# Substitutions in a nanobody against an Actinomycetes SnoaL-like protein

The starting design was a 118-residue nanobody set against a mostly helical site on a SnoaL-like domain-containing protein from Actinomycetes. All structures and binding effects described here were computed, not measured.

Target: MHPDHEKLAAGFVTAITTGDTEALRRLYAPDARIWHNGDATEQTVEENLRTLRWLARNLHDFRYEEIRRDPAAHGYVQRHVLRGRLPDGTAIQVPACLFVTVDGGRITRIEEYADSRATDALRAHAAARRAAREAKG

Starting design: EVQLVESGGGLVQPGGSLTLSCAASGSISSLLAMAWYRQAPGKKRELVAGIFPFFGIKYMDSVKGRFTISRDNAKNSVYLQMNSLRAEDTAVYYCAAGRDLDLDEAYWGQGTLVTVSS

Structure prediction before any mutation:
Amino acid sequence: MHPDHEKLAAGFVTAITTGDTEALRRLYAPDARIWHNGDATEQTVEENLRTLRWLARNLHDFRYEEIRRDPAAHGYVQRHVLRGRLPDGTAIQVPACLFVTVDGGRITRIEEYADSRATDALRAHAAARRAAREAKG
Amino acid sequence: EVQLVESGGGLVQPGGSLTLSCAASGSISSLLAMAWYRQAPGKKRELVAGIFPFFGIKYMDSVKGRFTISRDNAKNSVYLQMNSLRAEDTAVYYCAAGRDLDLDEAYWGQGTLVTVSS
């Protein structure tokens, strides 16, 4: 594992779990693209920052555990389990594998494969927030 | 800044099909989540189907296997294919879109009426 990639990867995880969007923006190349399995299209940096900020705002004890990193031709591969707890107490654990492309010390591309069923509770939480606001109106 | 216009509603017999369309215009590059809701007379508005980036697609249980949500980013549109329609599917259907992964502070269309009656 390249030491520079190990440092980048650790800084990326820290910025995500602390909701540090300024740090995240500096770690991405401006034209980076982020793709998740099940998505029809790729996210821009700004779309991805909103995704990551949402996770940081909605998960208590938001963290990545069981992290394993391997070298790749143009970056690294990271396996982890995304963990946290929804406001209603529901535990979240999402196994994932990220293929991260690095150039010039910045992330230029992420391809993430995650357990789609493990995100069911996150989707239910997102839908319930809308339903709750409709009930008040 | 964002305008949503629904179309495709109408009168259909039980067992029939309809396709609803929702065209988005304005500052649409900021939209992440898109969904269809419905509201029957005397009932609360409820989520029918939604596309939530990262989280995937959600359907209410009663429409699973009958309805399909899809999105065409080139046309800035979201669709709801409704098959095997039942009388209980009668409602005004609303398109919603949001800048976050949930639909908090969502933009809404005006709605399109679907009536399933023999």

Numbering is sequential along each chain, not by antibody convention, and residues are the binder's unless marked as the target's. In CDR1, Ser30 and Leu32 met target Arg50 and Glu47, respectively. CDR2 placed Phe54 and Phe55 against a hydrophobic patch including target Trp54, Leu55 and Leu122. In CDR3, Asp102, Asp104 and Glu105 formed salt bridges with target Arg129 or Arg133.

## 1. Phe54→Arg

Phe54→Arg underperformed the starting design in silico. Phenylalanine had rested against target His36, Thr51 and Leu55, whereas the variant could not be placed reliably. A charged side chain probably suited this partly nonpolar surface poorly.

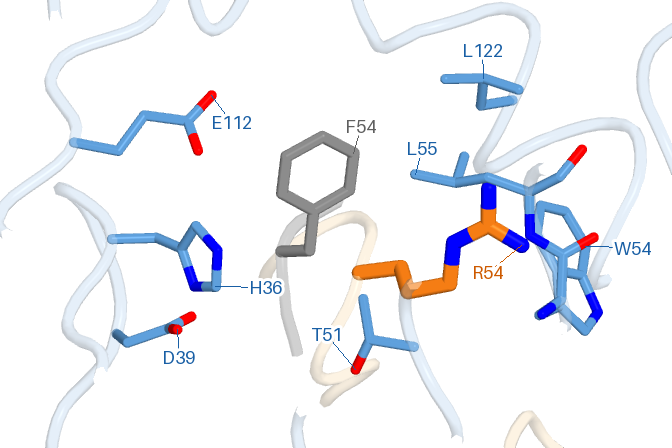
Phe54→Arg overlaid on the earlier pose, with the old side chain gray, the new orange, and target residues including His36, Thr51 and Leu55 blue. Here and below, any dashes link polar atoms that lie close in one sampled model; some don't hold up in repeat predictions, and the text doesn't count them.

## 2. Ser30→Thr, Phe55→Thr, Gly56→Ala

Together, Ser30→Thr, Phe55→Thr and Gly56→Ala came out behind in the prediction, with an uncertain pose. Removing the ring that lay against target Trp54, Leu122 and Arg123 was a plausible cause, though not an isolated one.

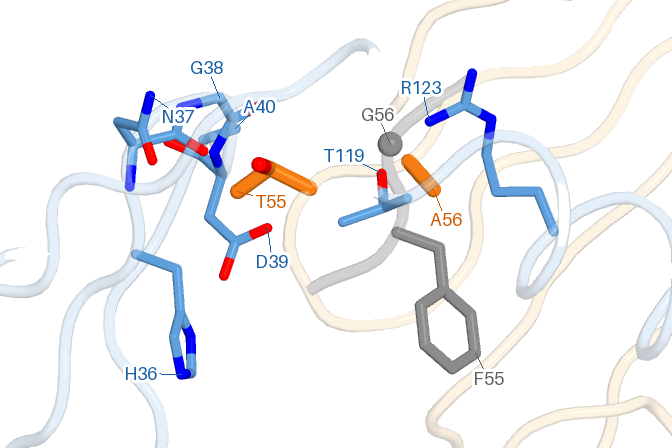
Phe55→Thr and Gly56→Ala overlaid on the earlier pose, with target Asp39, Thr119 and Arg123.

## 3. Asp102→Gly

Asp102→Gly outperformed the starting design in silico and was carried forward. Aspartate had hydrogen-bonded to target Trp54 and paired with target Arg129; glycine only grazed target Trp54 and Ala126. Its small size or backbone freedom may have helped CDR3 settle, outweighing the lost polar contacts.

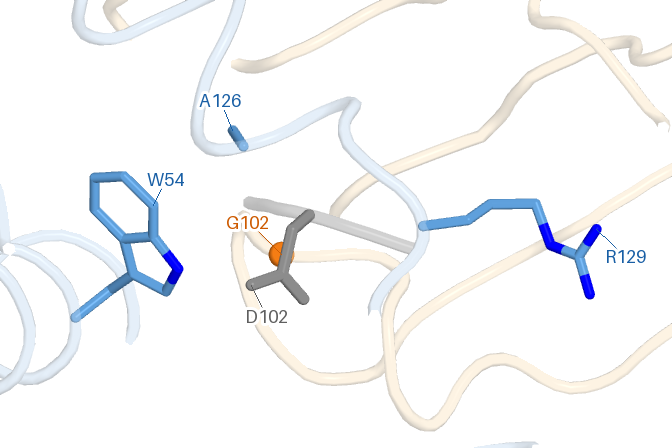
Asp102→Gly with target Trp54, Ala126 and Arg129.

## 4. Phe54→Leu

By the score, Phe54→Leu was far inferior to the best design so far. No dependable pose replaced the one in which phenylalanine met target His36, Thr51 and Leu55. Hydrophobic character alone was apparently insufficient in this background.

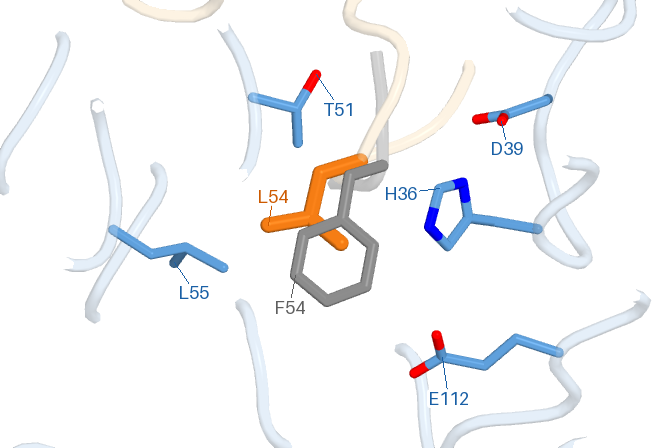
Phe54→Leu with target His36, Thr51 and Leu55.

## 5. Ser30→Tyr

The Ser30→Tyr variant underperformed in silico, and its placement was unclear. Serine had hydrogen-bonded to target Arg50 through its backbone, an arrangement that a bulky ring may have disturbed.

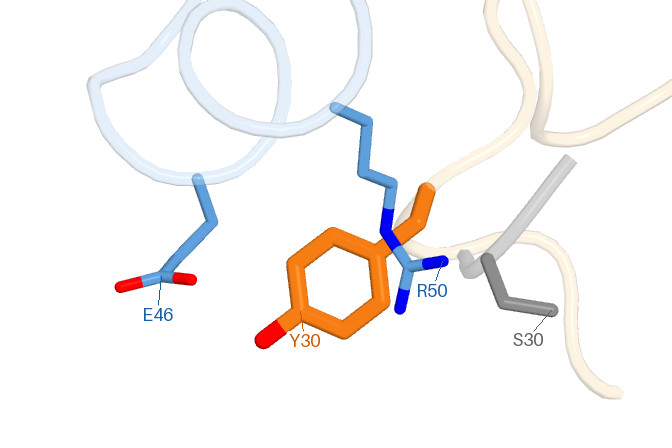
Ser30→Tyr with target Glu46 and Arg50.

## 6. Leu31→Asp

Leu31→Asp came out far behind in the prediction and gave no reliable pose. Leucine had made no consistent target contact, so lost contacts did not explain the result.

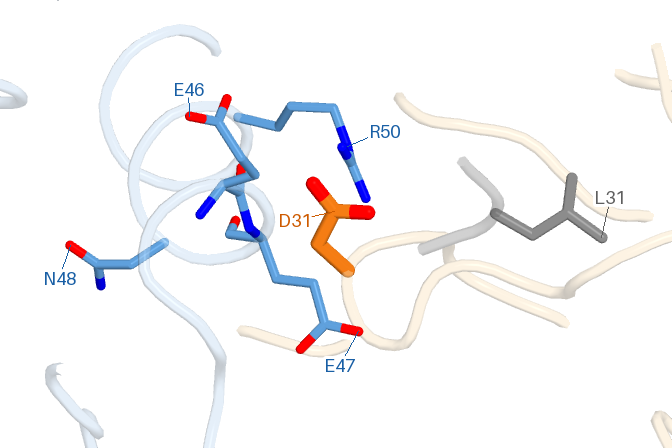
Leu31→Asp overlaid on the earlier pose, with target Glu46, Glu47 and Arg50.

## 7. Ser29→Tyr, Phe55→His, Leu103→Tyr

Combining Ser29→Tyr, Phe55→His and Leu103→Tyr gave a variant far inferior by the score, with an unresolved pose. Phe55 had contacted target Trp54, Leu55 and Leu122, which probably favored a less polar ring than histidine. Either of the other substitutions could also have contributed.

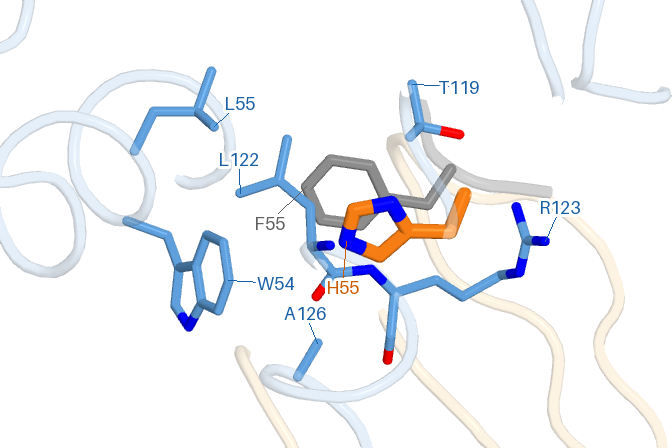
Phe55→His overlaid on the earlier pose, with target Trp54, Leu122 and Arg123.

## 8. Ala106→Pro

Ala106→Pro came out about level in the prediction and was not kept. Unlike alanine, proline leaned on target Arg130. As the pose shifted, Lys58 gained a salt bridge to target Asp120 while Phe52 left target Ala126 and Ala127, so gains and losses may have cancelled.

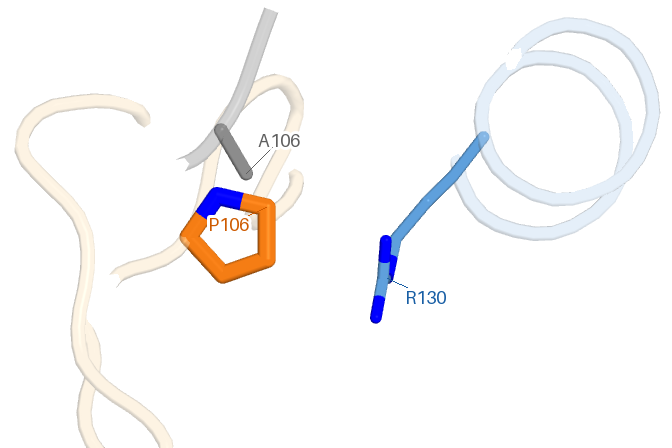
Ala106→Pro with target Arg130.

## 9. Leu103→Val

With Leu103→Val, the design greatly underperformed in silico and could not be positioned with confidence. Leu103 had shared a backbone-to-backbone hydrogen bond with target Ala126. Valine branches closer to the main chain and may have disfavored that loop geometry.

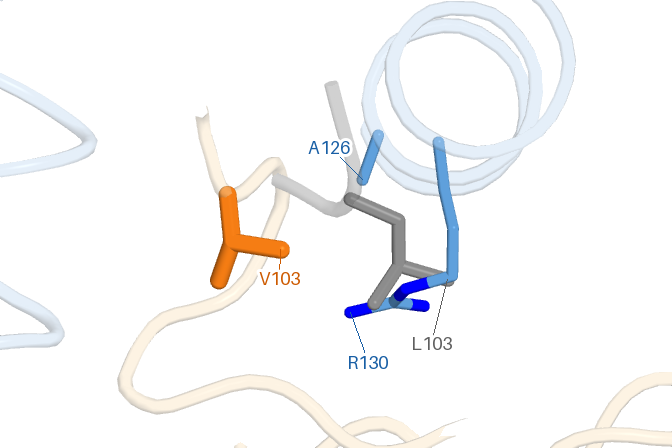
Leu103→Val with target Ala126 and Arg130.

## 10. Leu101→Pro

Leu101→Pro was superior by the score and joined Gly102 in the best design so far. Proline preserved leucine's contacts with target Thr51 and Trp54, but the binder moved. Framework Tyr37 gained a hydrogen bond to target Arg130, and Phe54 and Phe55 reached target Thr119, while Phe52 left target Ala126 and Ala127. Because its ring restricts the backbone, proline may have held CDR3 in a favorable shape.

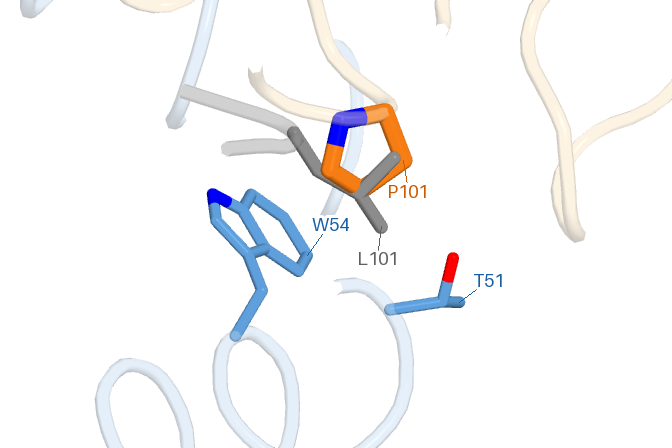
Leu101→Pro with target Thr51 and Trp54.

## 11. Pro53→Gly

Pro53→Gly came out far behind the best design so far in the prediction. Proline had only brushed target Asp39 and Gln43, and glycine brushed the former. The pose changed, however, separating Tyr37's hydrogen bond from target Arg130 and Phe52 from target Arg123. Pro53 probably served mainly to shape CDR2.

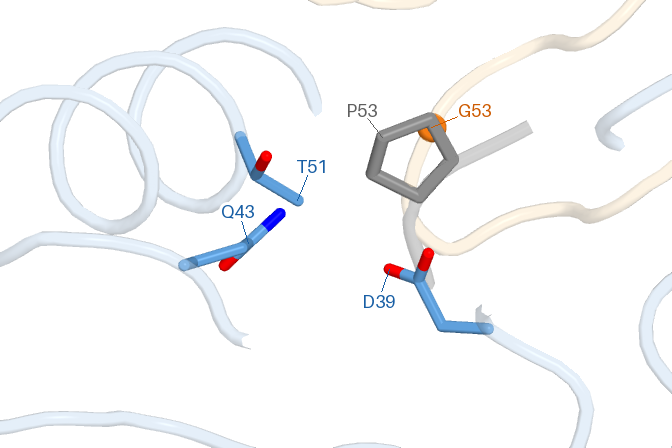
Pro53→Gly with target Asp39, Gln43 and Thr51.

## 12. Gly102→Asp

The reversion Gly102→Asp was far inferior by the score. Where glycine had made glancing contacts, aspartate formed salt bridges with target Arg129 and Arg130. Elsewhere, Leu32, Tyr37 and Phe54 lost interactions with target Arg50, Arg130 and Thr119, respectively. Local charge pairing seemed to come at the expense of the wider fit.

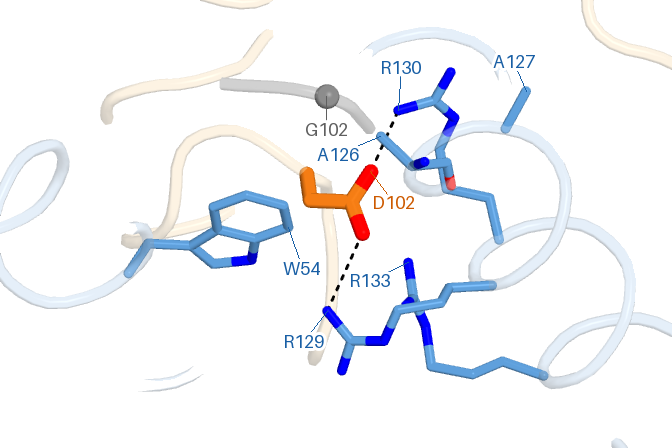
Gly102→Asp with target Trp54, Arg129 and Arg130.

## 13. Phe55→Gly

Phe55→Gly underperformed in silico. Packing against target Trp54, Thr119, Leu122 and Arg123 gave way to a backbone hydrogen bond with target Asp39 in a shifted pose. That bond probably could not replace the surface covered by the ring.

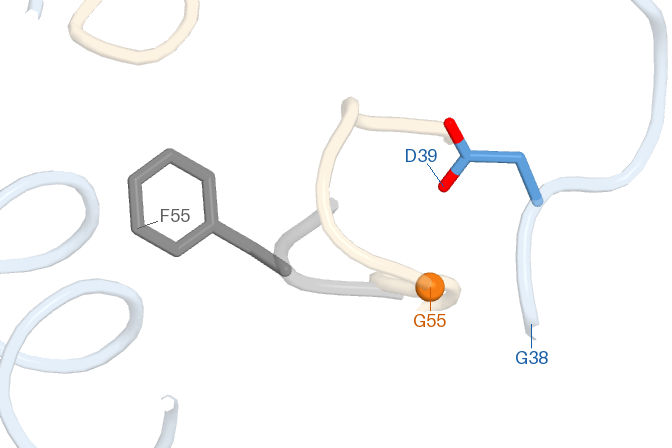
Phe55→Gly with target Gly38 and Asp39, the earlier binder overlaid on the new pose.

## 14. Leu31→Val, Leu32→Arg, Gly102→Met

The variant carrying Leu31→Val, Leu32→Arg and Gly102→Met came out far behind in the prediction, without a trustworthy pose. Leu32 had lain against target Glu47 and Arg50. Repulsion between the arginines or crowding at position 102 was possible, but the effects could not be separated.

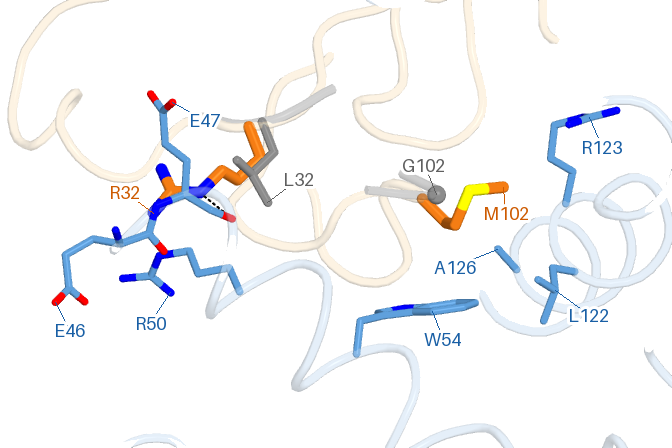
Leu32→Arg and Gly102→Met with target Glu47, Arg50, Trp54 and Ala126.

## 15. Leu32→Tyr, Phe54→Arg, Leu103→Asp

Leu32→Tyr, Phe54→Arg and Leu103→Asp jointly underperformed by a wide margin in silico, leaving the pose in doubt. Arginine again replaced a ring that met target Thr51 and Leu55, as in variant 1. The other substitutions may also have disturbed contacts with target Arg50 and Arg130.

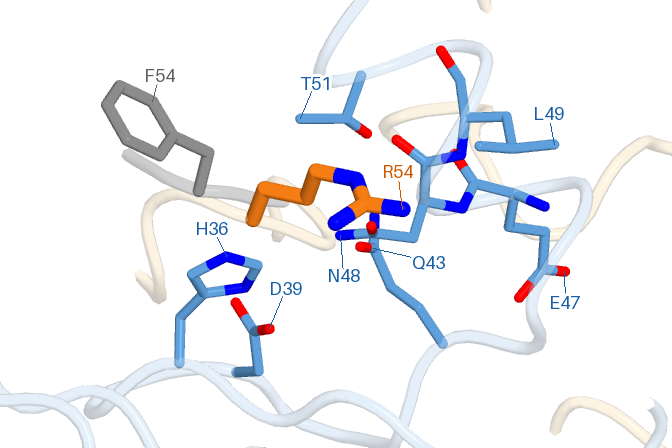
Phe54→Arg overlaid on the earlier pose, with target His36, Asp39 and Thr51.

## 16. Phe54→Leu, Arg99→Gln, Glu105→Lys

The combination of Phe54→Leu, Arg99→Gln and Glu105→Lys came out ahead in the prediction, and all three were kept. Leu54 retained target Thr51 and Leu55 as neighbors, exchanging target His36 and Thr119 for target Trp54. Gln99, like arginine, scarcely reached target Arg50, but may have eased repulsion there. Lys105 replaced a salt bridge to target Arg133 with packing and a close like charge, while the Gly102 backbone gained a hydrogen bond to target Arg130.

No single substitution could be credited. Leu54 had fared very poorly in variant 4, so its effect apparently depended on the accompanying substitutions or on Pro101.

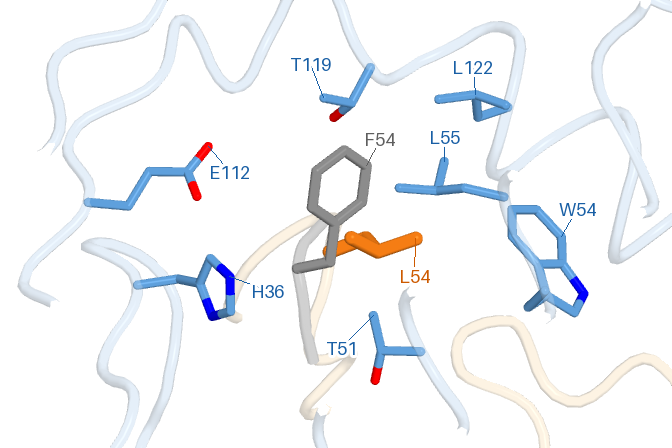
Phe54→Leu with target Thr51, Trp54 and Leu55.

## 17. Gly102→Asp

In this new background, Gly102→Asp was again far inferior by the score. Aspartate traded glycine's backbone bond to target Arg130 for salt bridges with target Arg129 and Arg133. Tyr37 again lost its hydrogen bond, supporting the idea that aspartate disturbed the wider interface.

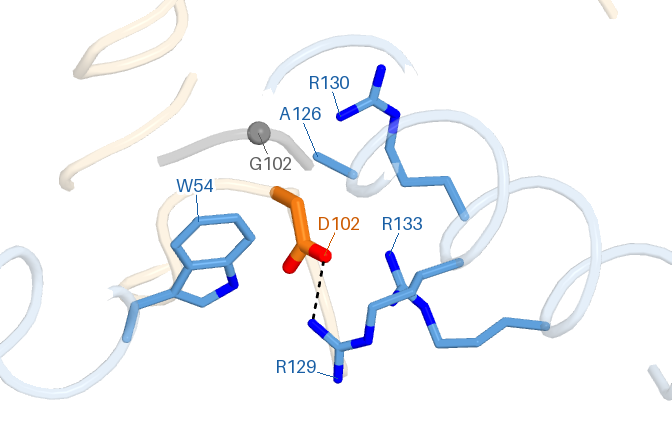
Gly102→Asp with target Arg129, Arg130 and Arg133.

## 18. Lys58→Asp

Lys58→Asp underperformed in silico. Lysine had paired with target Asp120 and lain along target Arg123, whereas the shorter aspartate only skimmed target Arg123 and Arg130. Losing the salt bridge probably contributed, as may the switch of Tyr37 from target Arg130 to target Glu134.

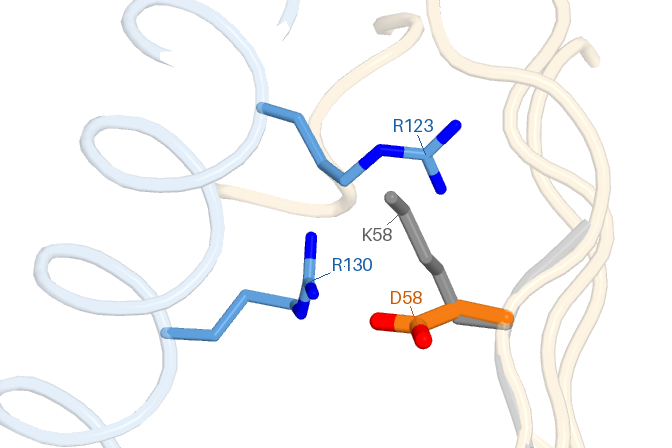
Lys58→Asp with target Arg123 and Arg130, the earlier binder overlaid on the new pose.

## Final design and target preferences

Variant 16 was the overall best, carrying Phe54→Leu, Arg99→Gln, Leu101→Pro, Asp102→Gly and Glu105→Lys. It was far superior to the starting design by the score, and its interface was predicted with moderate confidence.

Final design: EVQLVESGGGLVQPGGSLTLSCAASGSISSLLAMAWYRQAPGKKRELVAGIFPLFGIKYMDSVKGRFTISRDNAKNSVYLQMNSLRAEDTAVYYCAAGQDPGLDKAYWGQGTLVTVSS

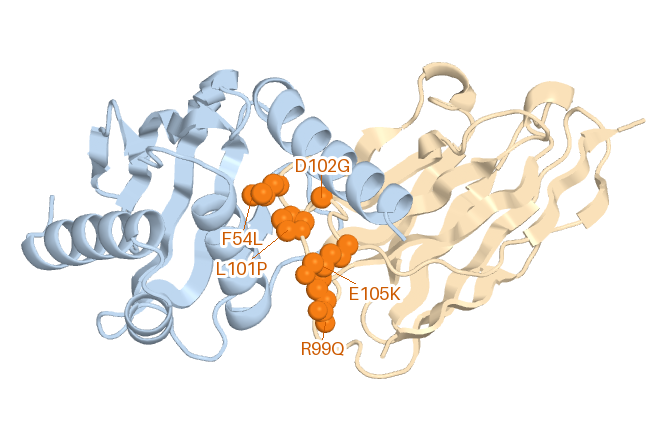
The final complex, with the target pale blue, the binder pale orange and side chains differing from the start as orange spheres.

The predictions favored hydrophobic side chains around target Trp54, Leu55 and Leu122: phenylalanine at binder position 55 and, depending on context, leucine or phenylalanine at 54. They also favored residues likely to set loop shape, namely proline at 53 and 101 and glycine at 102. Around this core, small Ser30 and nonpolar Leu32 met target Arg50, positive Lys58 paired with target Asp120, and negative Asp104 paired with target Arg129. Tyr37 and the backbones of Gly102 and Leu103 hydrogen-bonded to target Arg130.

The predictions disfavored tyrosine at binder position 30, aspartate at 31 or 58, glycine at 53 or 55, arginine at 54 and valine at 103. Aspartate at 102 was consistently disfavored despite its salt bridges, suggesting that loop fit mattered more than added charge pairing along this arginine-rich helix.